# Side-chain swaps in a minibinder against a Vibrio phosphate-binding protein

An arginine projects from a helix of the target, a Vibrio phosphate ABC transporter substrate-binding protein, amid further arginines, lysines and a few nonpolar side chains. Facing it is an 86-residue helical minibinder. Every structure here is computed, and every effect on binding is a judgment drawn from a predicted interface rather than a measurement.

Target: MHSRWLALTILFIWPICYAEDFAVITFNNELQPLRANQVKMLYRGRLNHLEGIAIKLADLPDNSPIRQQFYQALLNKTPSQMNMIWARQSFSGQSSAPYELENDSVSDVMDWLINNPNGVAYLPASLLPADVNVLYTLNN

Starting binder: SLFVTYLKAIDKIIDKALELVGIYSPLEVIDFSYNTMEALEDRLDELYEKYGFPAPGATEDDANLIISIMKVINKAKRRIDQIKAL

Predicted complex (target, then binder):
Amino acid sequence: MHSRWLALTILFIWPICYAEDFAVITFNNELQPLRANQVKMLYRGRLNHLEGIAIKLADLPDNSPIRQQFYQALLNKTPSQMNMIWARQSFSGQSSAPYELENDSVSDVMDWLINNPNGVAYLPASLLPADVNVLYTLNN
Amino acid sequence: SLFVTYLKAIDKIIDKALELVGIYSPLEVIDFSYNTMEALEDRLDELYEKYGFPAPGATEDDANLIISIMKVINKAKRRIDQIKAL
């Protein structure tokens, strides 16, 4: 006699949707943690010094989804809106636009920070290496 | 308009920022001033999205609004710098 056993193992794989948290980071250990409004003013070009130190900003590549998510979470702006903001800040002499990295990799960010001691950059919080000074955590 | 009423009220408060340090902490007044700047910057962004930079096709009312917004933003920045110097 045939026995029919269909062991249907239903794997309930719920899609886990991560809201991406960001860290704003530097290798300058003299810089103190920032408040949200300071980070916003840095990345829209209204603030260019912290504690008397001239700050250089890095940005991920224009086509980076990580960059898009960062500015959406921080300022509620699209990449096009941010390009217009930075163009006008640069034209007016208020601030220089951030340095645009070639790749959106952790290694490109870290290499830039090593070569720019007063540099500030951002990464997803999940990708942070050890021994970086975290100025701000953006909870998305 | 409601935004123009808001702008006038905020301008008066920013004018008094140094006096407010006697009532509120310096950090509270600095945070208020930054948050004010953020709100004004968002409105300024909308105007420049509408007209392009430096808004050559703006109506007289919107051109005057841009100037008024920029004056209050610059004042708020000066008040922050003054409070930090105390």

That arginine is the target's R44. Each step alters the baseline, meaning the best design so far, and is compared with it.

## Step 1: D11E

Binder D11, on helix 1, makes no lasting contact with the target. Would D11E be expected to hurt the binder's grip?

Result: No, predicted binding holds steady, and the baseline stays. E11 is also out of contact, which probably explains why the longer acid goes unnoticed.

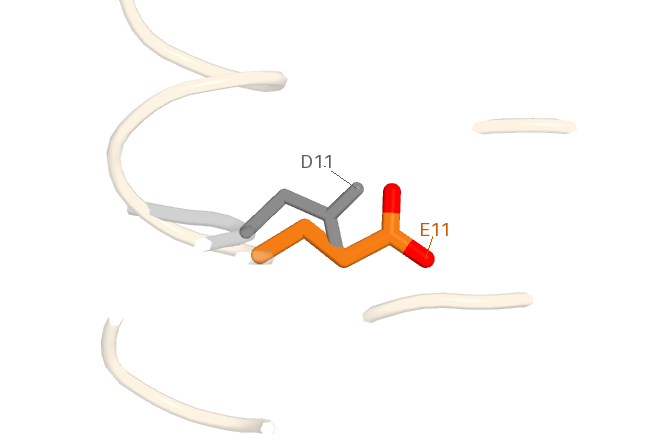
D11E, with the old side chain gray and the new one orange; target residues, blue in close-ups, are too distant to appear here. These views use one predicted model apiece and draw its polar contacts as dashes; the text counts only contacts that most of the models share.

## Step 2: K77Q

The binder's K77, on helix 3, grazes target R46 and Q94. Is the K77Q variant predicted to bind more tightly than the baseline?

Result: Yes, it is, and K77Q is carried forward. Q77 only brushes R46. The gain may come from removing a positive charge beside a positive surface.

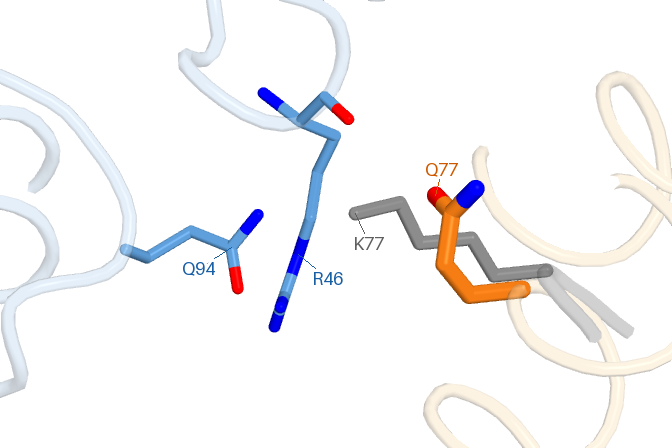
K77Q beside target R46 and Q94.

## Step 3: M37S and E38D

On helix 2, binder M37 rests against target M41, while E38 lies along target K40 and forms a salt bridge with it. Can M37S with E38D out-bind the baseline in the prediction?

Result: No, it falls far short. S37 loses touch with the target, while D38 keeps the salt bridge but leans on M41 instead of K40. Lost nonpolar contact is a plausible cause, though neither swap is tested alone.

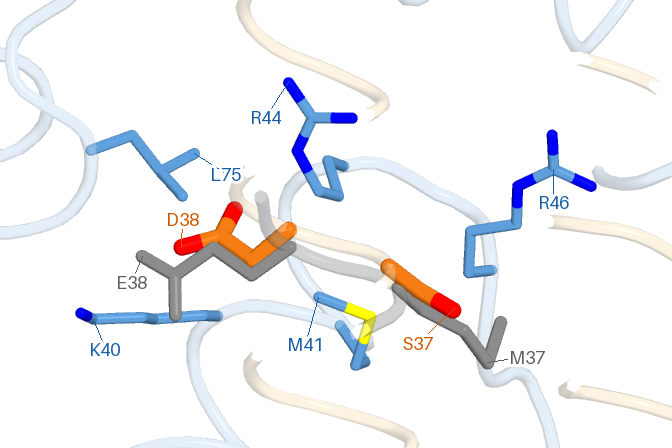
M37S and E38D with target K40, M41, R44, R46 and L75.

## Step 4: E41W and F53G

Binder E41, on helix 2, pairs with target R44, R46 and R88. The binder's loop residue F53 sits against target R88 and F91. What is the call on E41W with F53G: keep, cut or indifferent?

Result: Cut; predicted binding worsens sharply. The variant cannot be placed reliably on the target, so its contacts are unknown. Losing the charge, the loop's ring or both could be responsible.

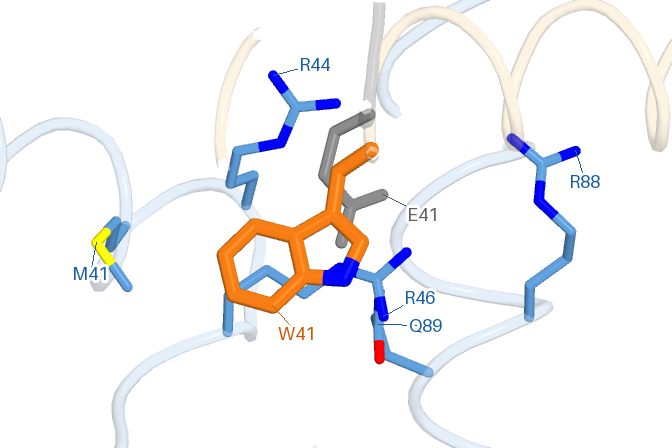
E41W among target M41, R44, R46, R88 and Q89.

## Step 5: L27D

Binder L27, on helix 2, lies against target R35. Would L27D weaken the modelled grip?

Result: No, binding is expected to stay about level, and the baseline keeps L27. D27 holds the contact and adds a salt bridge to R35. Perhaps that pairing only repays the cost of drawing the charges out of water.

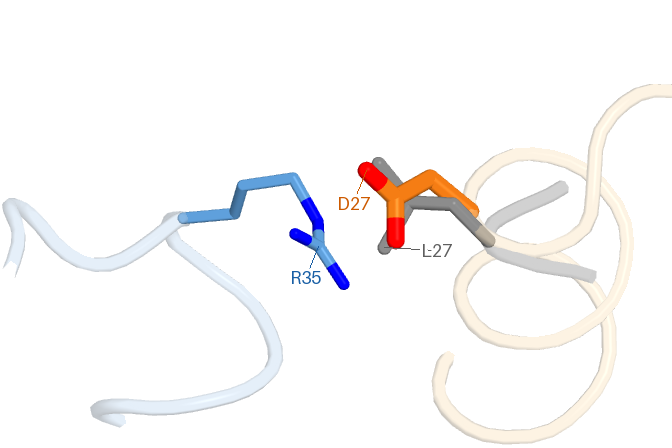
L27D next to target R35.

## Step 6: K84E

Binder K84, on helix 3, makes glancing contact with target L47. Is K84E predicted to bind more tightly than the baseline?

Result: No, computed binding is essentially unchanged, and the swap is left behind. E84 has no regular partner, while binder I73 settles against target R46. Position 84 may be too peripheral for its charge to matter.

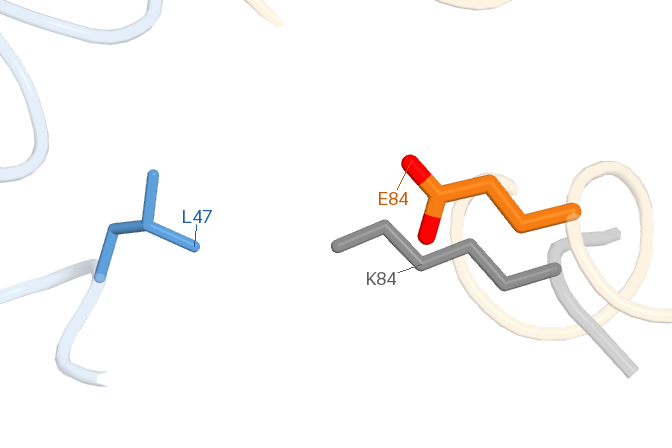
K84E near target L47.

## Step 7: I10V and N35D

Binder I10, on helix 1, has no consistent target contact, and N35, on helix 2, hydrogen-bonds to target N37. Can I10V with N35D out-bind the baseline?

Result: Yes, it is predicted to, and both swaps join the baseline. V10 stays off the interface, and D35 keeps the hydrogen bond. An extra negative charge plausibly suits this basic site, but the two swaps' effects cannot be separated.

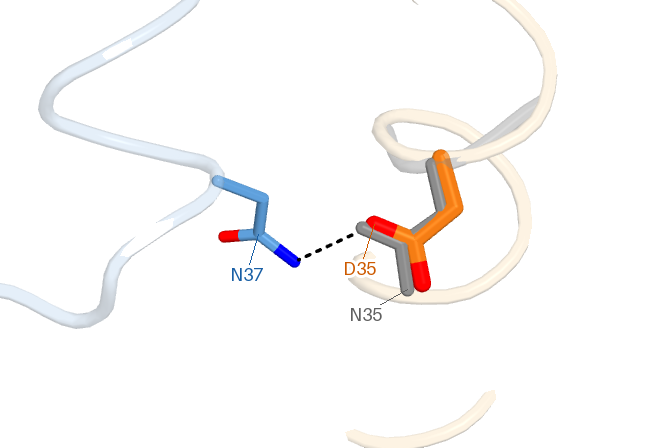
N35D beside target N37.

## Step 8: F53D

The ring of binder F53 lies against target R88 and F91. Is F53D one to keep, cut or treat with indifference?

Result: Cut; modelled binding is much worse. D53 merely skims R88, and binder E41 loses a backbone hydrogen bond to target R44. Even beside an arginine, a broad nonpolar face seems more useful here than a charge.

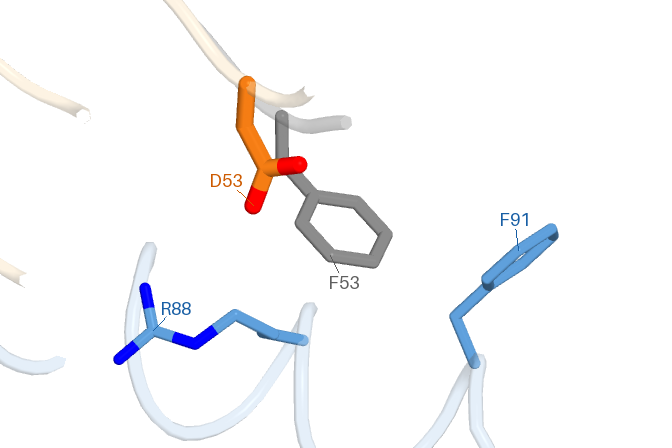
F53D with target R88 and F91.

## Step 9: D42Q

Binder D42, on helix 2, forms salt bridges with the target's R44 and K77. Would D42Q hurt the binder's hold?

Result: Yes, it is predicted to weaken binding. Q42 offers only a hydrogen bond to target K77, and a neutral amide probably cannot replace the attraction between opposite charges.

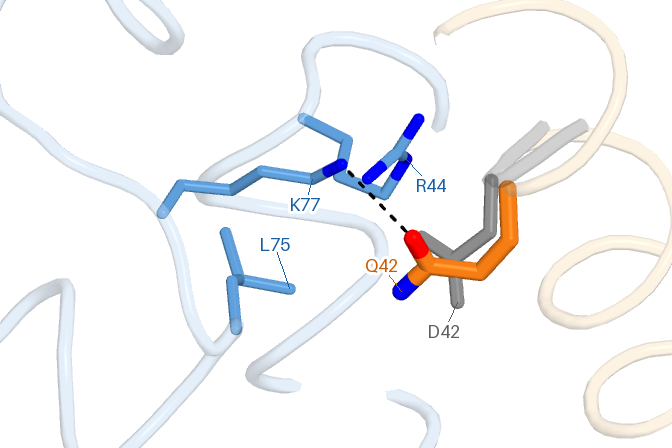
D42Q near target R44, L75 and K77.

## Step 10: E41Q

In the current baseline, binder E41 nestles against target R44 and R46, with salt bridges to them and a backbone hydrogen bond to R44. Does the E41Q variant bind more tightly?

Result: No; predicted binding is far weaker. Q41 still touches these arginines but loses the salt bridges and hydrogen bond, and binder E49 no longer rests on target Q81. Glutamine is close to glutamate in shape, which points to charge as the missing ingredient.

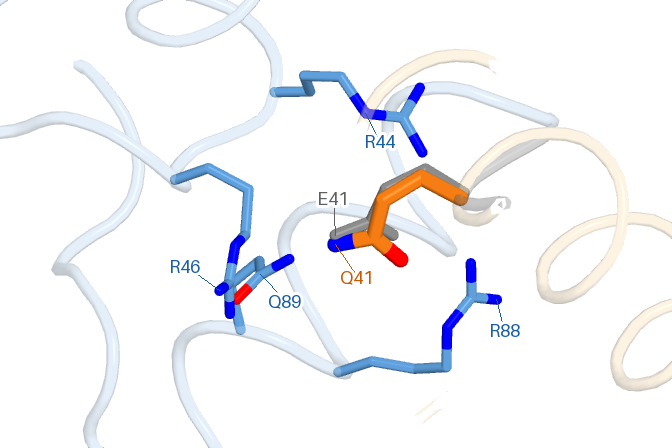
E41Q among target R44, R46, R88 and Q89.

## Step 11: E41F

The same binder glutamate, partner of target R44 and R46, now becomes aromatic. Can E41F out-bind the baseline?

Result: No, it falls short in the prediction. F41 presses against target M41, R44 and R46, and binder N74 gains a hydrogen bond to R46. These contacts may partly offset the lost charge, since the drop is milder than with glutamine.

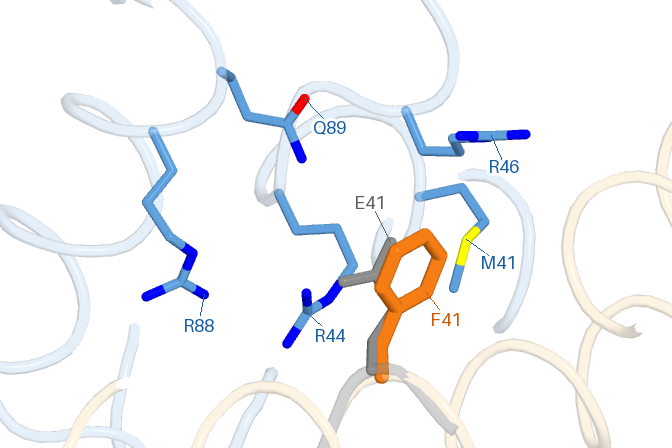
E41F with target M41, R44, R46, R88 and Q89.

## Step 12: D35N and D45A

Binder D35 hydrogen-bonds to target N37. Further along helix 2, D45 forms salt bridges with target R44, K77 and R88 and touches I85. What is the verdict on D35N with D45A: keep, cut or indifferent?

Result: Cut; computed binding drops steeply, and no dependable bound arrangement emerges. Removing the acid from that basic cluster is a likely cause, although D35N may contribute.

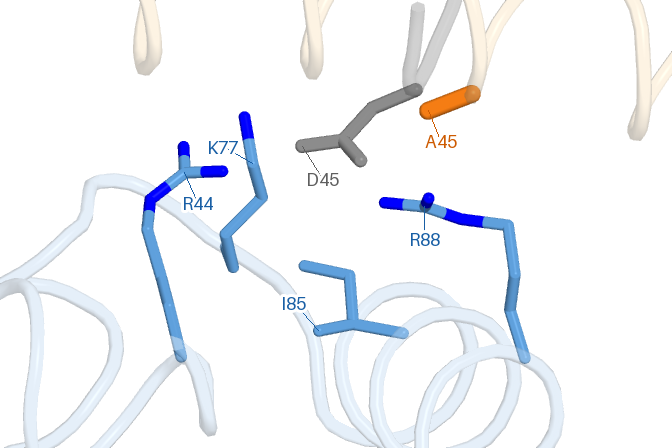
D45A amid target R44, K77, I85 and R88.

## Step 13: I30R and Y48S

On helix 2, binder I30 just reaches target R35, and Y48 leans on target R88. Would I30R with Y48S loosen the binder's grip?

Result: Yes, predicted binding weakens greatly, and the binder's placement becomes uncertain. R30 might repel R35, and serine lacks the ring that meets R88, but the blame cannot be divided.

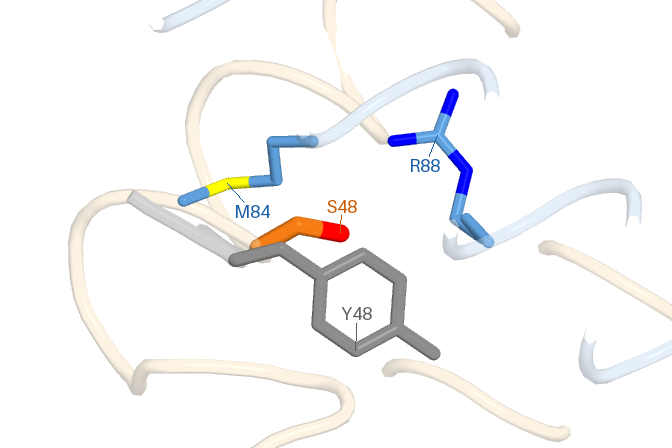
Y48S beside target M84 and R88.

## Step 14: E38S

Binder E38 runs alongside target K40 and pairs with its charge. Does E38S give tighter binding than the baseline?

Result: No; modelled binding is much weaker. S38 scarcely reaches target K40 and M41. Hydrogen bonds also vanish between binder D31 and target N37, and between binder E41 and target R44. Serine apparently lacks the reach and charge to steady this stretch.

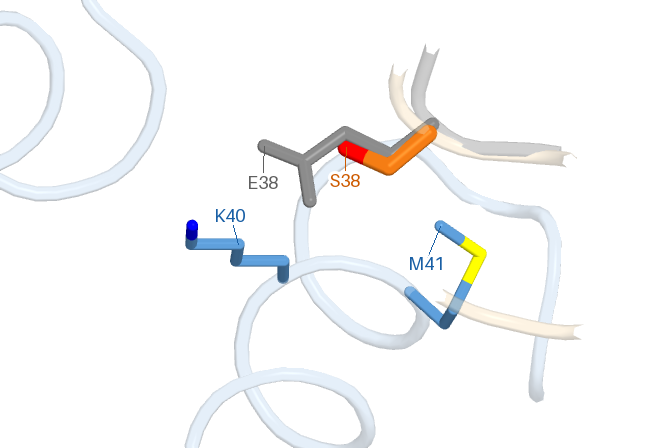
E38S near target K40 and M41.

## Step 15: D35F

Binder D35 is the small, charged hydrogen-bond partner of target N37. Can D35F out-bind the baseline?

Result: No, it is predicted to fall well behind. F35 makes only faint contact with N37. Its ring provides neither the hydrogen bond nor the negative charge, which probably accounts for the large loss.

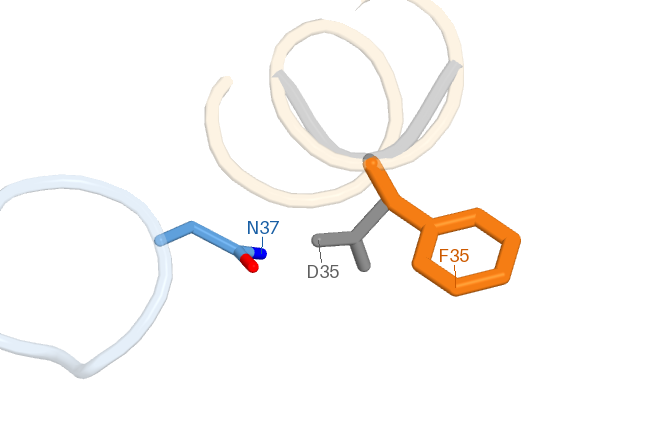
D35F next to target N37.

## Step 16: D45K

Binder D45 sits against target I85, paired with the target's R44, K77 and R88. How should D45K be called: keep, cut or indifferent?

Result: Cut; predicted binding is far worse, with no trustworthy bound structure to inspect. A lysine among these positive side chains would likely turn attraction into repulsion.

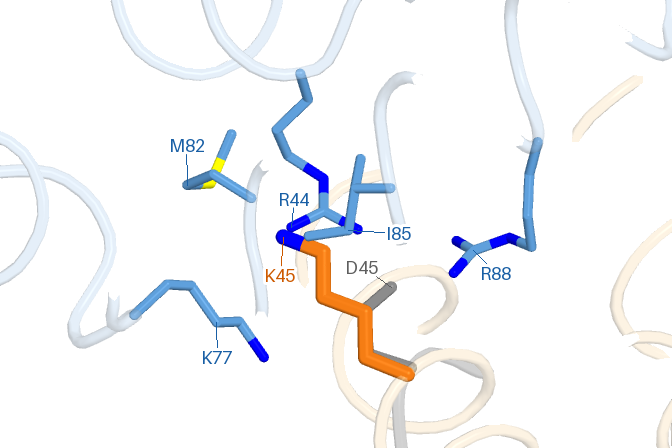
D45K, laid onto the earlier design's pose, with target R44, K77, M82, I85 and R88.

## Step 17: E41D

Binder E41 lies against target R44 and R46 and pairs with their charges. Would shortening it through E41D hurt the grip?

Result: No, predicted binding improves, and E41D is kept. D41 retains the salt bridges and still rests on R44, though no longer on R46. The backbone hydrogen bond goes, as does binder D42's salt bridge to R44. The contacts do not explain the gain; possibly a shorter acid gives up less freedom on binding.

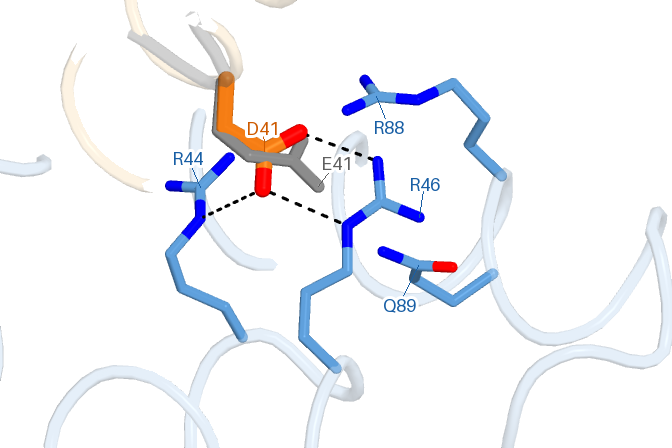
E41D among target R44, R46, R88 and Q89.

## The resulting design

The best design overall carries I10V, N35D, E41D and K77Q. It is predicted to bind far better than the start, with a confidently modelled interface.

Final binder: SLFVTYLKAVDKIIDKALELVGIYSPLEVIDFSYDTMEALDDRLDELYEKYGFPAPGATEDDANLIISIMKVINKAQRRIDQIKAL

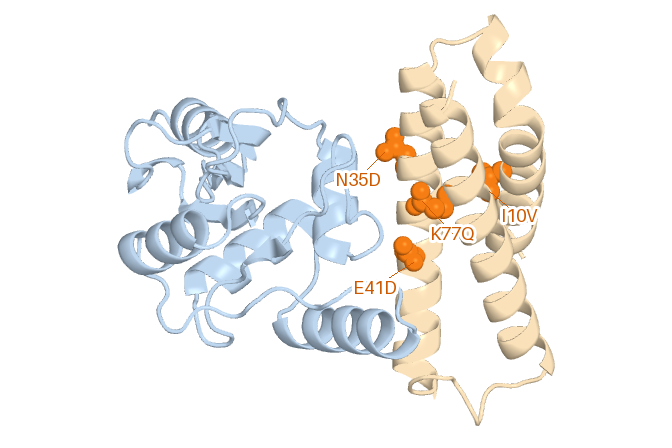
The final complex, with the target pale blue, the binder pale orange and side chains that differ from the start as orange spheres.

## What this target wants

The predictions favor an acidic face on binder helix 2. At its heart, D41 pairs with target R44 and R46, and D45 with target R44, K77 and R88. Binder E38 and D42 flank them, meeting target K40 and K77 respectively. At position 41, aspartate ranks above glutamate, and both rank above the neutral residues tried. Position 35 seems to suit a small hydrogen-bonding partner for target N37.

They also favor an aromatic ring over an acid at binder position 53, against target R88 and F91. Binder M37 and Y48 look worth preserving as bulky contacts, though each is changed only alongside another swap. Binder D31, Y34 and E49 also meet the target but are untested.

The swaps to avoid, by these predictions, are those that neutralize or reverse the central acids, put a bulky nonpolar ring at 35, or strip the ring from 53. Glutamine is preferred to lysine at binder position 77, but extra negative charge is not rewarded everywhere: acids at 27 and 84 leave computed binding about the same.